# Fitting a helical minibinder to the protease Prp

The binder covered a mostly helical surface of Prp, a ribosomal processing cysteine protease from Spirochaetota. Leucines, valines, threonines and glycines lined the middle of this patch, with a tryptophan and several charged side chains around it.

Target sequence: MIRLSLRLRADGCLRGFSASGHAGTGPRGRDPLCAAVTVLLRTTARLLAAQPDLEVSGEAPAEGEMRLLLEPPPEKRKDWVRGVTATLVAGLADLDREFPGRLKLEVGEEGNGT

Starting binder, 92 residues: SKVEELIVETFAVLFEVGAKYFLKSKKVAEVVEMARLSMLAFIVKNWKNLEEKGLDFFEKVRKKLEELKDADDDEDKIDKILDEIKKILEAN

Co-folded model of the target and the binder:
Amino acid sequence: MIRLSLRLRADGCLRGFSASGHAGTGPRGRDPLCAAVTVLLRTTARLLAAQPDLEVSGEAPAEGEMRLLLEPPPEKRKDWVRGVTATLVAGLADLDREFPGRLKLEVGEEGNGT
Amino acid sequence: SKVEELIVETFAVLFEVGAKYFLKSKKVAEVVEMARLSMLAFIVKNWKNLEEKGLDFFEKVRKKLEELKDADDDEDKIDKILDEIKKILEAN
């Protein structure tokens, strides 16, 4: 089972995510769901990290583990970040629908926090 | 690998196009959705043969998505590129 926890800010921008279990199981190696999840997460991290006006940090401490944190983006970038966020969420929802019971996807909203 | 890098690059361009047109164009958003579903399905269906089968499909999709990303607000150019993307996705 792959576990994904995404946190969205009140304005819909990605705050971060934590993911585990996308390395595949046993001696059979990686499977297609793990590969697809890995592509979506790597793409998001790579795309956000390439933006010089965004502050992003991330790590992959072990195979099949990844986390990312994005600081609040500048106001002028929020529409773009919301678009990236929506695309990631839609892709993970597609996989959750195609592979029922294999992906535990939790999407939480955080208040505009003090 | 070469195919894995191409796949990640293709999804990155897809995400950029999706972000550029987020809430700005329903027709672009629909094609972005089609492309996302087709690309994910392709990975799942062709997992064991991605290095053999994936280069042609993802290179074609990436090239058209990059054209769409670089299109100005030229509606006729966008429409042509969207039709070409649909043809690539429907062929696979």

The binder met this surface mainly through its first two helices. All structures and outcomes here were computed rather than measured, so every effect on binding is a prediction. Each candidate carried mutations in the binder and was compared with its parent, the current lead.

## Valine 8 to leucine, phenylalanine 15 to leucine, glutamate 16 to leucine, phenylalanine 22 to isoleucine

On the first helix, Phe15 lay among the target's Leu40, Thr43, Leu47, Thr87 and Leu88. Val8 touched target Arg46, Glu16 target Leu47, and Phe22 target Arg82, Gly83 and Ala86. Together, the mutations rendered the binder far less potent in the prediction. It could not be placed reliably, so no single cause could be traced.

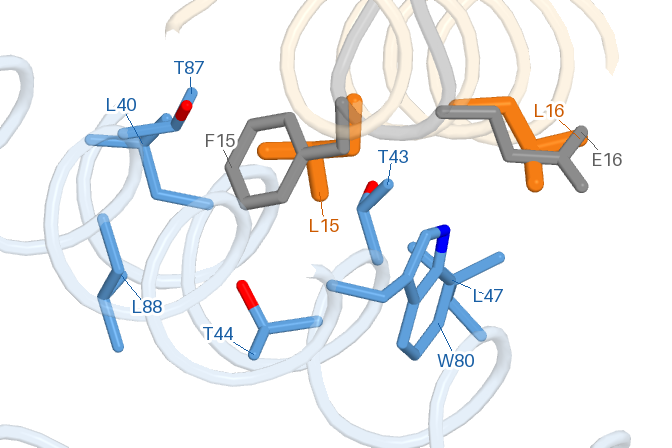
Phenylalanine 15 and glutamate 16 to leucine, with old side chains gray, new ones orange, and target residues, including Leu47 and Trp80, blue. These views use one predicted model apiece and draw its polar contacts as dashes; a bond that most other predictions lack is treated as absent in the text.

## Isoleucine 7 to valine, phenylalanine 11 to methionine, phenylalanine 15 to isoleucine

Ile7 rested on target Val39, while Phe11, a turn from Phe15, covered target Val39, Leu40 and Thr43. Predicted binding went down. Val7 and Met11 kept the same partners, but Ile15 lost target Leu40 and Leu88 while gaining Val84. The shorter, branched side chain probably could not reach as far as the ring.

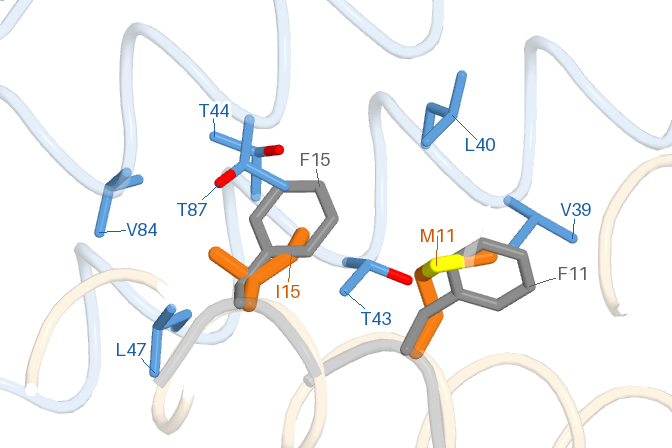
Phenylalanine 15 to isoleucine and phenylalanine 11 to methionine, near target Val39, Leu40 and Val84.

## Phenylalanine 15 to leucine

The Phe15 ring bridged two target helices, reaching Leu40 on one and Leu88 on the other. Following this single mutation, the modelled complex was far less stable. Leu15 touched target Thr43, Thr44, Leu47 and Thr87 but missed Leu40 and Leu88. Hydrophobic character alone was apparently insufficient without the ring's size and shape.

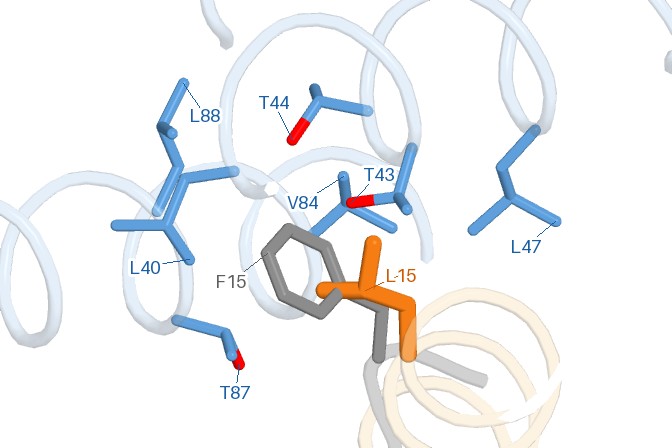
Phenylalanine 15 to leucine, among target Leu40, Thr44 and Leu88.

## Phenylalanine 11 to methionine, glutamate 16 to alanine, alanine 19 to arginine

Ala19 sat against target Trp80 and Gly83, Glu16 against target Leu47, and Phe11 over target Val39, Leu40 and Thr43. The computed verdict was strongly detrimental. No dependable binding mode emerged, possibly because arginine was too bulky for a spot where the helices approached closely.

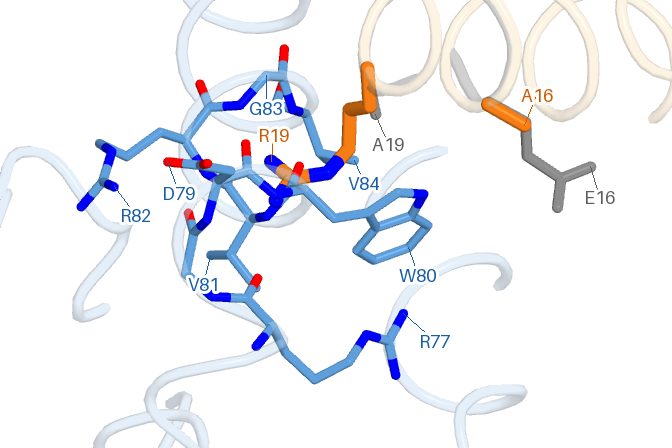
Alanine 19 to arginine and glutamate 16 to alanine, overlaid on the lead's pose near target Trp80 and Gly83.

## Valine 8 to phenylalanine, phenylalanine 15 to glycine, arginine 36 to valine, methionine 39 to leucine

On the second helix, Arg36 touched target Ala90 and formed a salt bridge with Asp94, while binder Met39 had no steady partner. Val8 met target Arg46, and Phe15 filled its pocket. These mutations made the binder less potent in the model.

Gly15 and Val36 only grazed the target, Leu39 stayed clear, and Phe8 lay against target Val39 and Arg42. Contacts also shifted around binder Phe22, Leu23 and Leu40, which may have cushioned the loss of the ring.

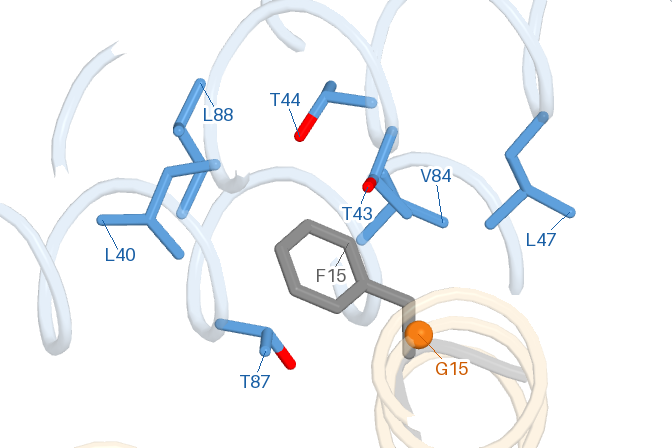
Phenylalanine 15 to glycine, facing target Leu47 and Val84.

## Glutamate 16 to lysine, phenylalanine 22 to leucine, valine 44 to isoleucine

Glu16 leaned on target Leu47, Phe22 on target Arg82, Gly83 and Ala86, and Val44 on target Pro32 and Phe99. Binding was predicted to fall. Lys16 and Ile44 retained those partners, but Leu22 merely brushed the surface and binder Phe15 lost target Leu40. Thinner packing was the likely cost.

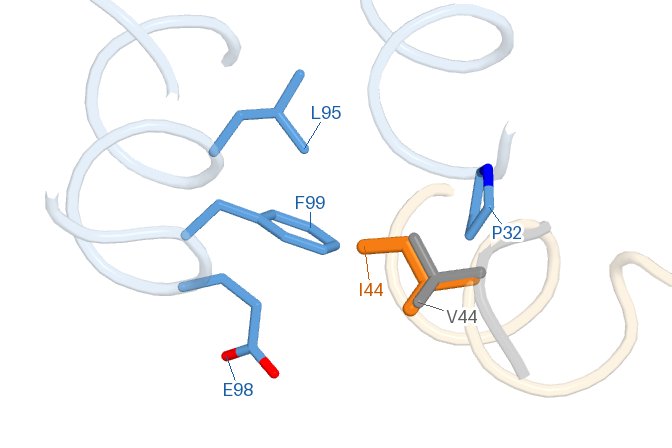
Valine 44 to isoleucine, beside target Pro32 and Phe99.

## Valine 8 to phenylalanine, phenylalanine 15 to serine, phenylalanine 22 to serine, leucine 40 to phenylalanine

The binder's Leu40 nestled against the target's Leu40, Gly91 and Leu95, while Val8, Phe15 and Phe22 spanned the surface from target Arg46 to Ala86. After these mutations, the computed complex was much less stable. Its geometry was uncertain, but trading two rings for small polar groups plausibly removed much of the buried surface.

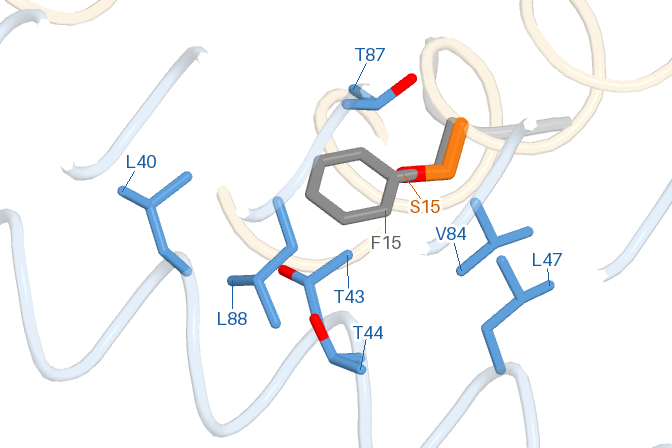
Phenylalanine 15 to serine, superposed on the lead's pose near target Leu40 and Leu88.

## Glutamate 16 to asparagine

Glu16 lay against target Leu47 without forming a salt bridge. The predicted effect was beneficial, and this candidate became the current lead. Asn16 kept that contact and added a hydrogen bond to target Trp80, while binder Ala19 picked up target Val84. The shorter, neutral amide may have allowed a closer fit.

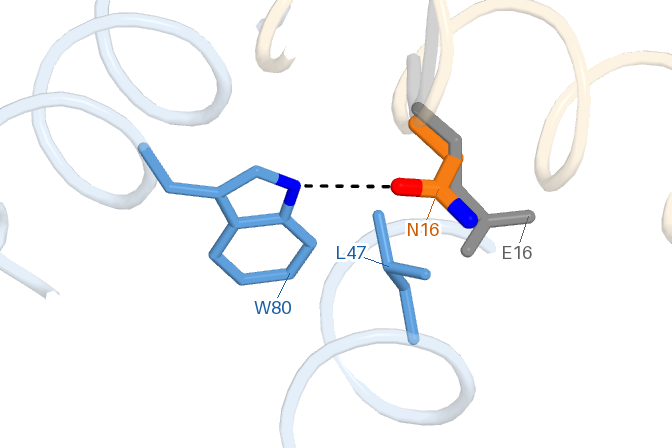
Glutamate 16 to asparagine, beside target Leu47 and Trp80.

## Glutamate 4 to serine, alanine 12 to isoleucine, phenylalanine 15 to glutamine

Glu4 had no lasting contact, Ala12 skimmed target Thr43 and Leu47, and Phe15 reached target Leu40 and Leu88. The mutations left the binder with far lower predicted potency.

Ile12 added packing, and Gln15 hydrogen-bonded to target Thr44 and the Val84 backbone. However, Gln15 missed target Leu40 and Leu88, and binder Leu40 lost target Gly91. The new bonds probably could not repay the cost of burying a polar group in the ring's place.

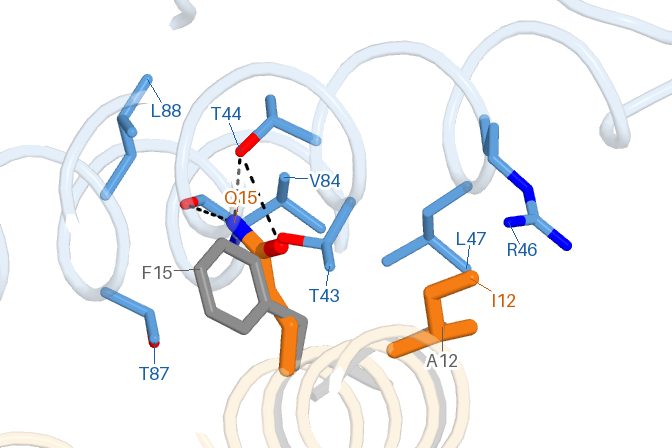
Phenylalanine 15 to glutamine and alanine 12 to isoleucine, near target Thr44, Arg46 and Val84.

## Asparagine 16 to glutamate, leucine 37 to lysine, alanine 71 to valine

Asn16 was hydrogen-bonded to target Trp80, Leu37 rested on target Asp94, and Ala71 sat in a loop without steady contact. Predicted binding went up, and all three mutations passed into the current lead.

Lys37 kept the packing and added a salt bridge to target Asp94, despite the like charge of target Arg97 nearby. Binder Phe15 gained target Val84, and binder Arg36 gained target Gly91. The charge pair may have outweighed the hydrogen bond lost by restoring Glu16, although it was never tested alone.

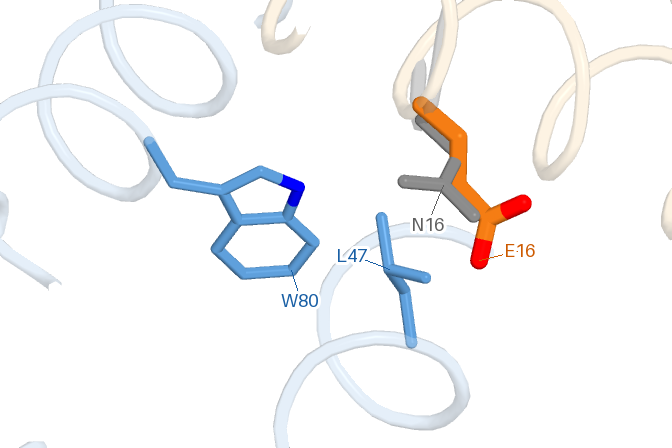
Asparagine 16 to glutamate, beside target Leu47 and Trp80.

## Phenylalanine 15 to serine

Phe15 now touched the target's Leu40, Thr43, Leu47, Val84, Thr87 and Leu88. With serine there, the modelled complex was far less stable. Ser15 made only glancing contacts, presumably leaving the largely nonpolar pocket unfilled.

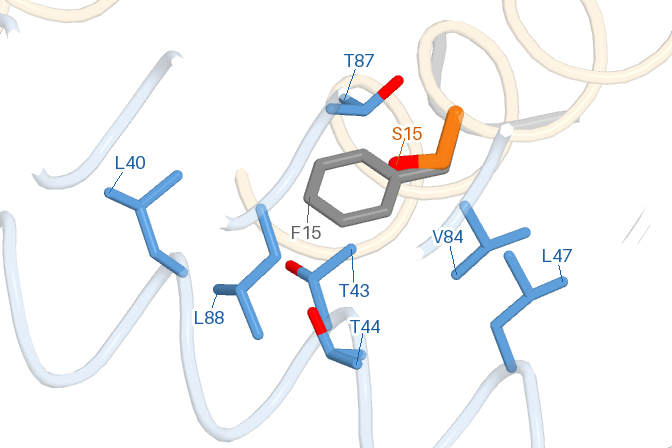
Phenylalanine 15 to serine, among target Thr43, Leu47, Val84 and Thr87.

## Valine 8 to glutamate, valine 31 to leucine, valine 32 to isoleucine, arginine 36 to lysine

Val8 touched target Arg46, and Arg36 lay across target Ala90 and Gly91 while pairing with Asp94. Binder Val31 and Val32 had no steady partners. The combination was computed to be highly detrimental.

Glu8 formed salt bridges with target Arg42 and Arg46, but Lys36 made none with target Asp94, which now had binder Glu33 close by. Binder Leu40 also lost target Gly91. Repulsion and looser packing along the second helix may have outweighed the new bridges.

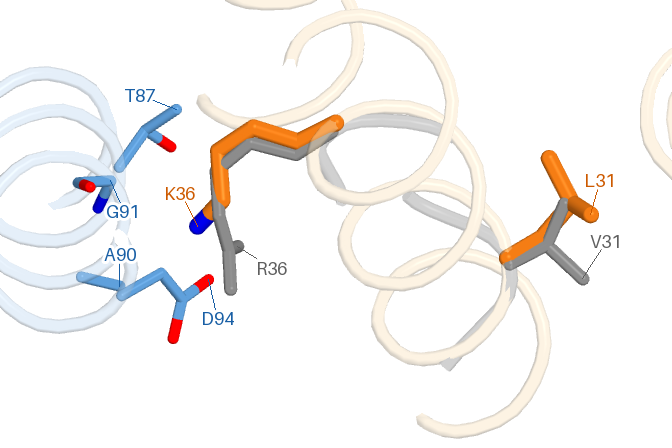
Arginine 36 to lysine and valine 31 to leucine, with target Ala90, Gly91 and Asp94.

## Phenylalanine 11 to lysine

Phe11 covered the target's Val39, Leu40 and Thr43. This mutation alone rendered the binder far less potent in the prediction. No credible docking remained, probably because a charged amine was a poor match for that largely hydrophobic patch.

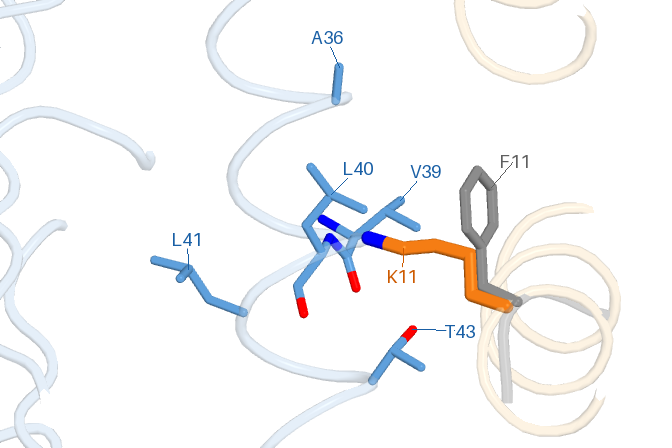
Phenylalanine 11 to lysine, overlaid on the lead's pose near target Val39, Leu40 and Thr43.

## Phenylalanine 15 to leucine, phenylalanine 22 to proline, lysine 37 to asparagine, leucine 40 to lysine

Phe15 occupied its pocket, Phe22 covered target Ala86, Lys37 paired with target Asp94, and binder Leu40 met target Leu95. Computed binding dropped sharply, with no well-defined arrangement. Leu15 had already been costly alone, and a helix-disrupting proline and a buried lysine could have added to the damage.

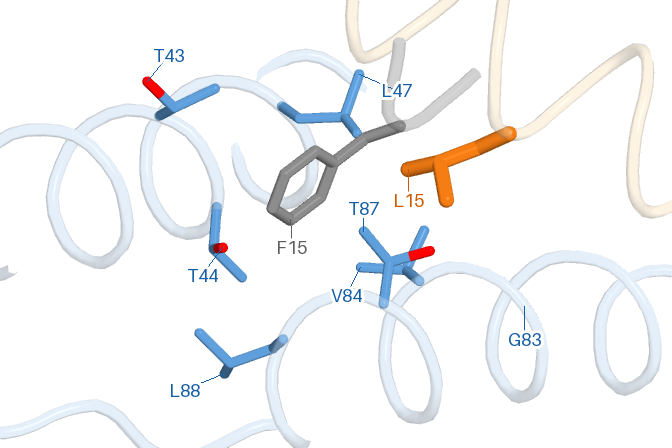
Phenylalanine 15 to leucine, near target Thr43, Leu47 and Thr87.

## Phenylalanine 15 to glycine, phenylalanine 22 to serine, arginine 36 to asparagine, leucine 40 to glutamine

All four original residues touched the target helix that includes Arg82 through Leu95. Following their replacement, the complex was predicted to be much less stable. The binder found no convincing position, likely because both helices had given up nonpolar bulk.

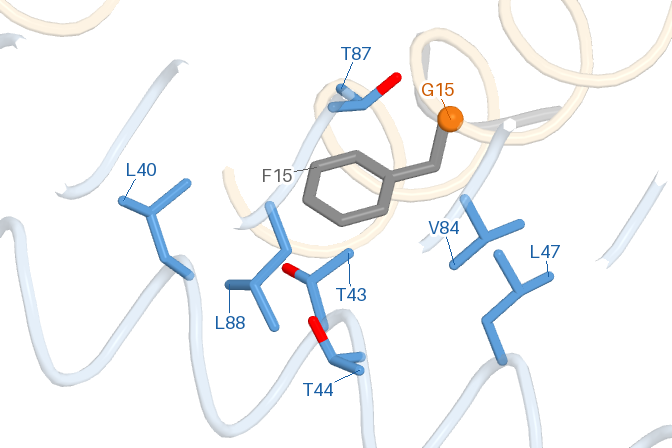
Phenylalanine 15 to glycine, superposed on the lead's pose near target Leu40 and Leu88.

## Phenylalanine 15 to glutamine, alanine 19 to leucine, arginine 36 to lysine, valine 44 to isoleucine

Phe15 reached target Leu88, Ala19 target Trp80, Arg36 target Asp94, and Val44 target Pro32 and Phe99. The modelled verdict was severely detrimental. The contacts were too uncertain to interpret, though losing the Phe15 ring was again a likely contributor.

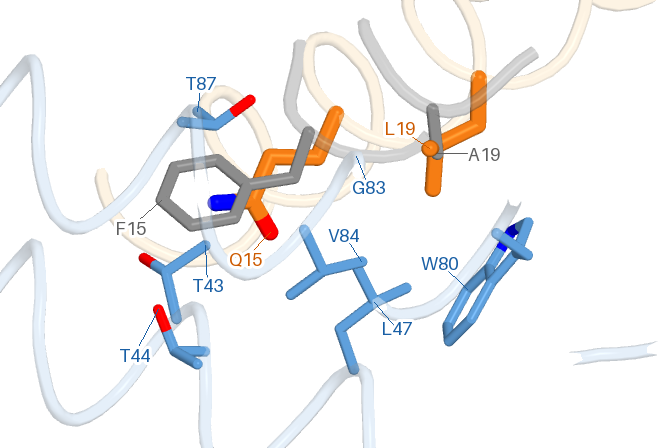
Phenylalanine 15 to glutamine and alanine 19 to leucine, near target Leu47, Trp80 and Val84.

## Valine 32 to isoleucine, glutamate 33 to glutamine, arginine 36 to valine, lysine 48 to glutamate

Of these residues, only Arg36 had steady partners, the target's Ala90, Gly91 and Asp94. The mutations rendered the binder more potent in the prediction, making this candidate the current lead.

Val36 sat on target Gly91, while Ile32, Gln33 and Glu48 lightly touched target Thr87, Ala90 and Arg28, respectively. Binder Phe22 gained target Thr87 and Ala90, and binder Leu23 gained target Arg82. In exchange, Ile7, Val8 and Phe15 released target Val39, Arg46 and Leu47, respectively. A smaller residue at 36 may have let the binder resettle, and neutral Gln33 may have eased repulsion near target Asp94, but neither effect was isolated.

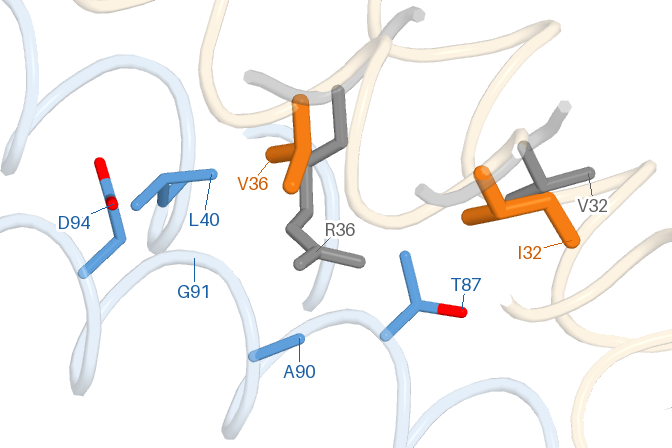
Arginine 36 to valine and valine 32 to isoleucine, facing target Thr87, Gly91 and Asp94.

## Phenylalanine 15 to glycine, leucine 23 to lysine, lysine 37 to valine

Phe15 still reached target Leu40 and Leu88, Leu23 lay on target Arg82 and Ala86, and Lys37 touched target Asp94. Predicted binding fell steeply, and no trustworthy placement emerged. An emptied pocket was the likeliest cause, perhaps compounded by a positive charge near target Arg82.

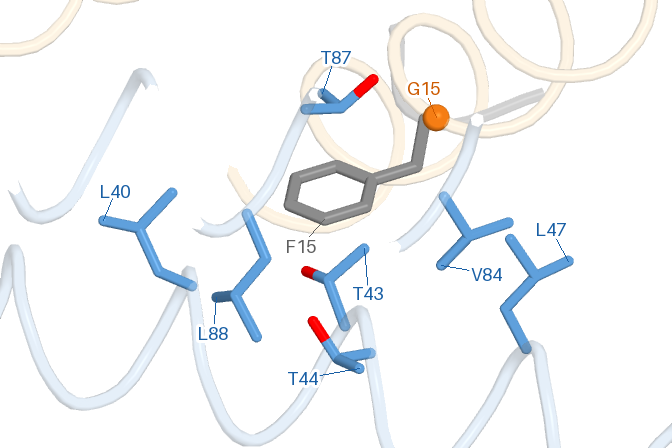
Phenylalanine 15 to glycine, laid onto the lead's pose among target Leu40, Thr43 and Leu88.

## Phenylalanine 11 to methionine, alanine 19 to phenylalanine, leucine 40 to tyrosine, isoleucine 43 to tyrosine

Binder Leu40 fitted among target Ala36, Leu40, Gly91 and Leu95. Phe11 covered target Val39, Ala19 met target Trp80, and Ile43 grazed target Pro32. After these mutations, the computed complex was far less stable. Its structure was unresolved, but three new rings could well have crowded the interface.

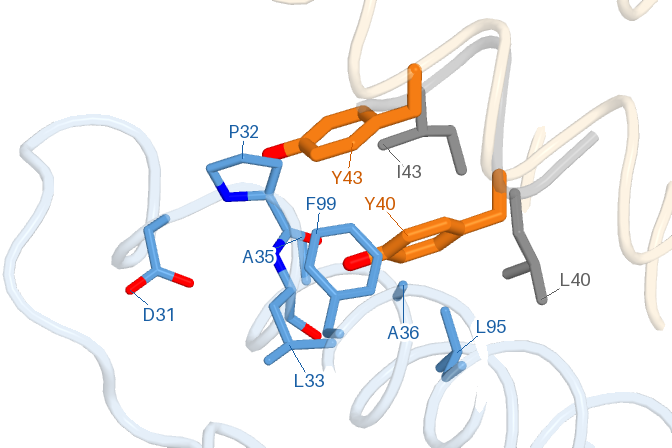
Leucine 40 and isoleucine 43 to tyrosine, overlaid on the lead's pose near target Pro32, Ala36 and Leu95.

## The resulting design and what Prp favored

The best design was the lead carrying Ile32, Gln33, Val36 and Glu48, along with the earlier Lys37 and Val71. It was predicted to bind far better than the starting binder, through a confidently modelled interface.

Final sequence: SKVEELIVETFAVLFEVGAKYFLKSKKVAEVIQMAVKSMLAFIVKNWENLEEKGLDFFEKVRKKLEELKDVDDDEDKIDKILDEIKKILEAN

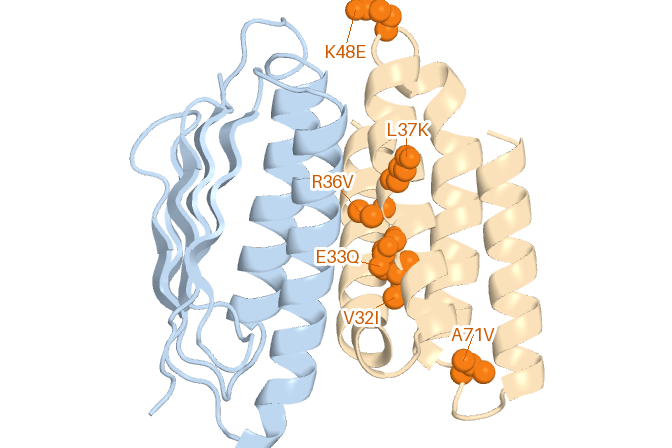
The final complex, with the target pale blue, the binder pale orange, and side chains that differ from the start as orange spheres.

The predictions favored an aromatic core on the binder's first helix, with Phe11 over target Val39, Leu40 and Thr43, and Phe15 reaching target Leu40 and Leu88. Single mutations supported both positions, and every candidate that replaced either ring fared worse.

Other preferences rested mostly on grouped mutations and were less certain. The models favored small residues at 19 and 36, facing target Trp80 and Gly91, and hydrophobic packing from binder Phe22, Leu23, Leu40 and Val44. Lysine at 37 suited target Asp94, and asparagine at 16 helped on its own, although the best design carried glutamate. At the rim, binder Trp47 and Glu51 engaged the target's Arg28 loop, but neither was varied.

The predictions argued against smaller or polar replacements for the two core rings, and more tentatively against bulk at 19 and polar or aromatic residues at 40. Extra hydrogen bonds and salt bridges did not rescue candidates that had lost central packing.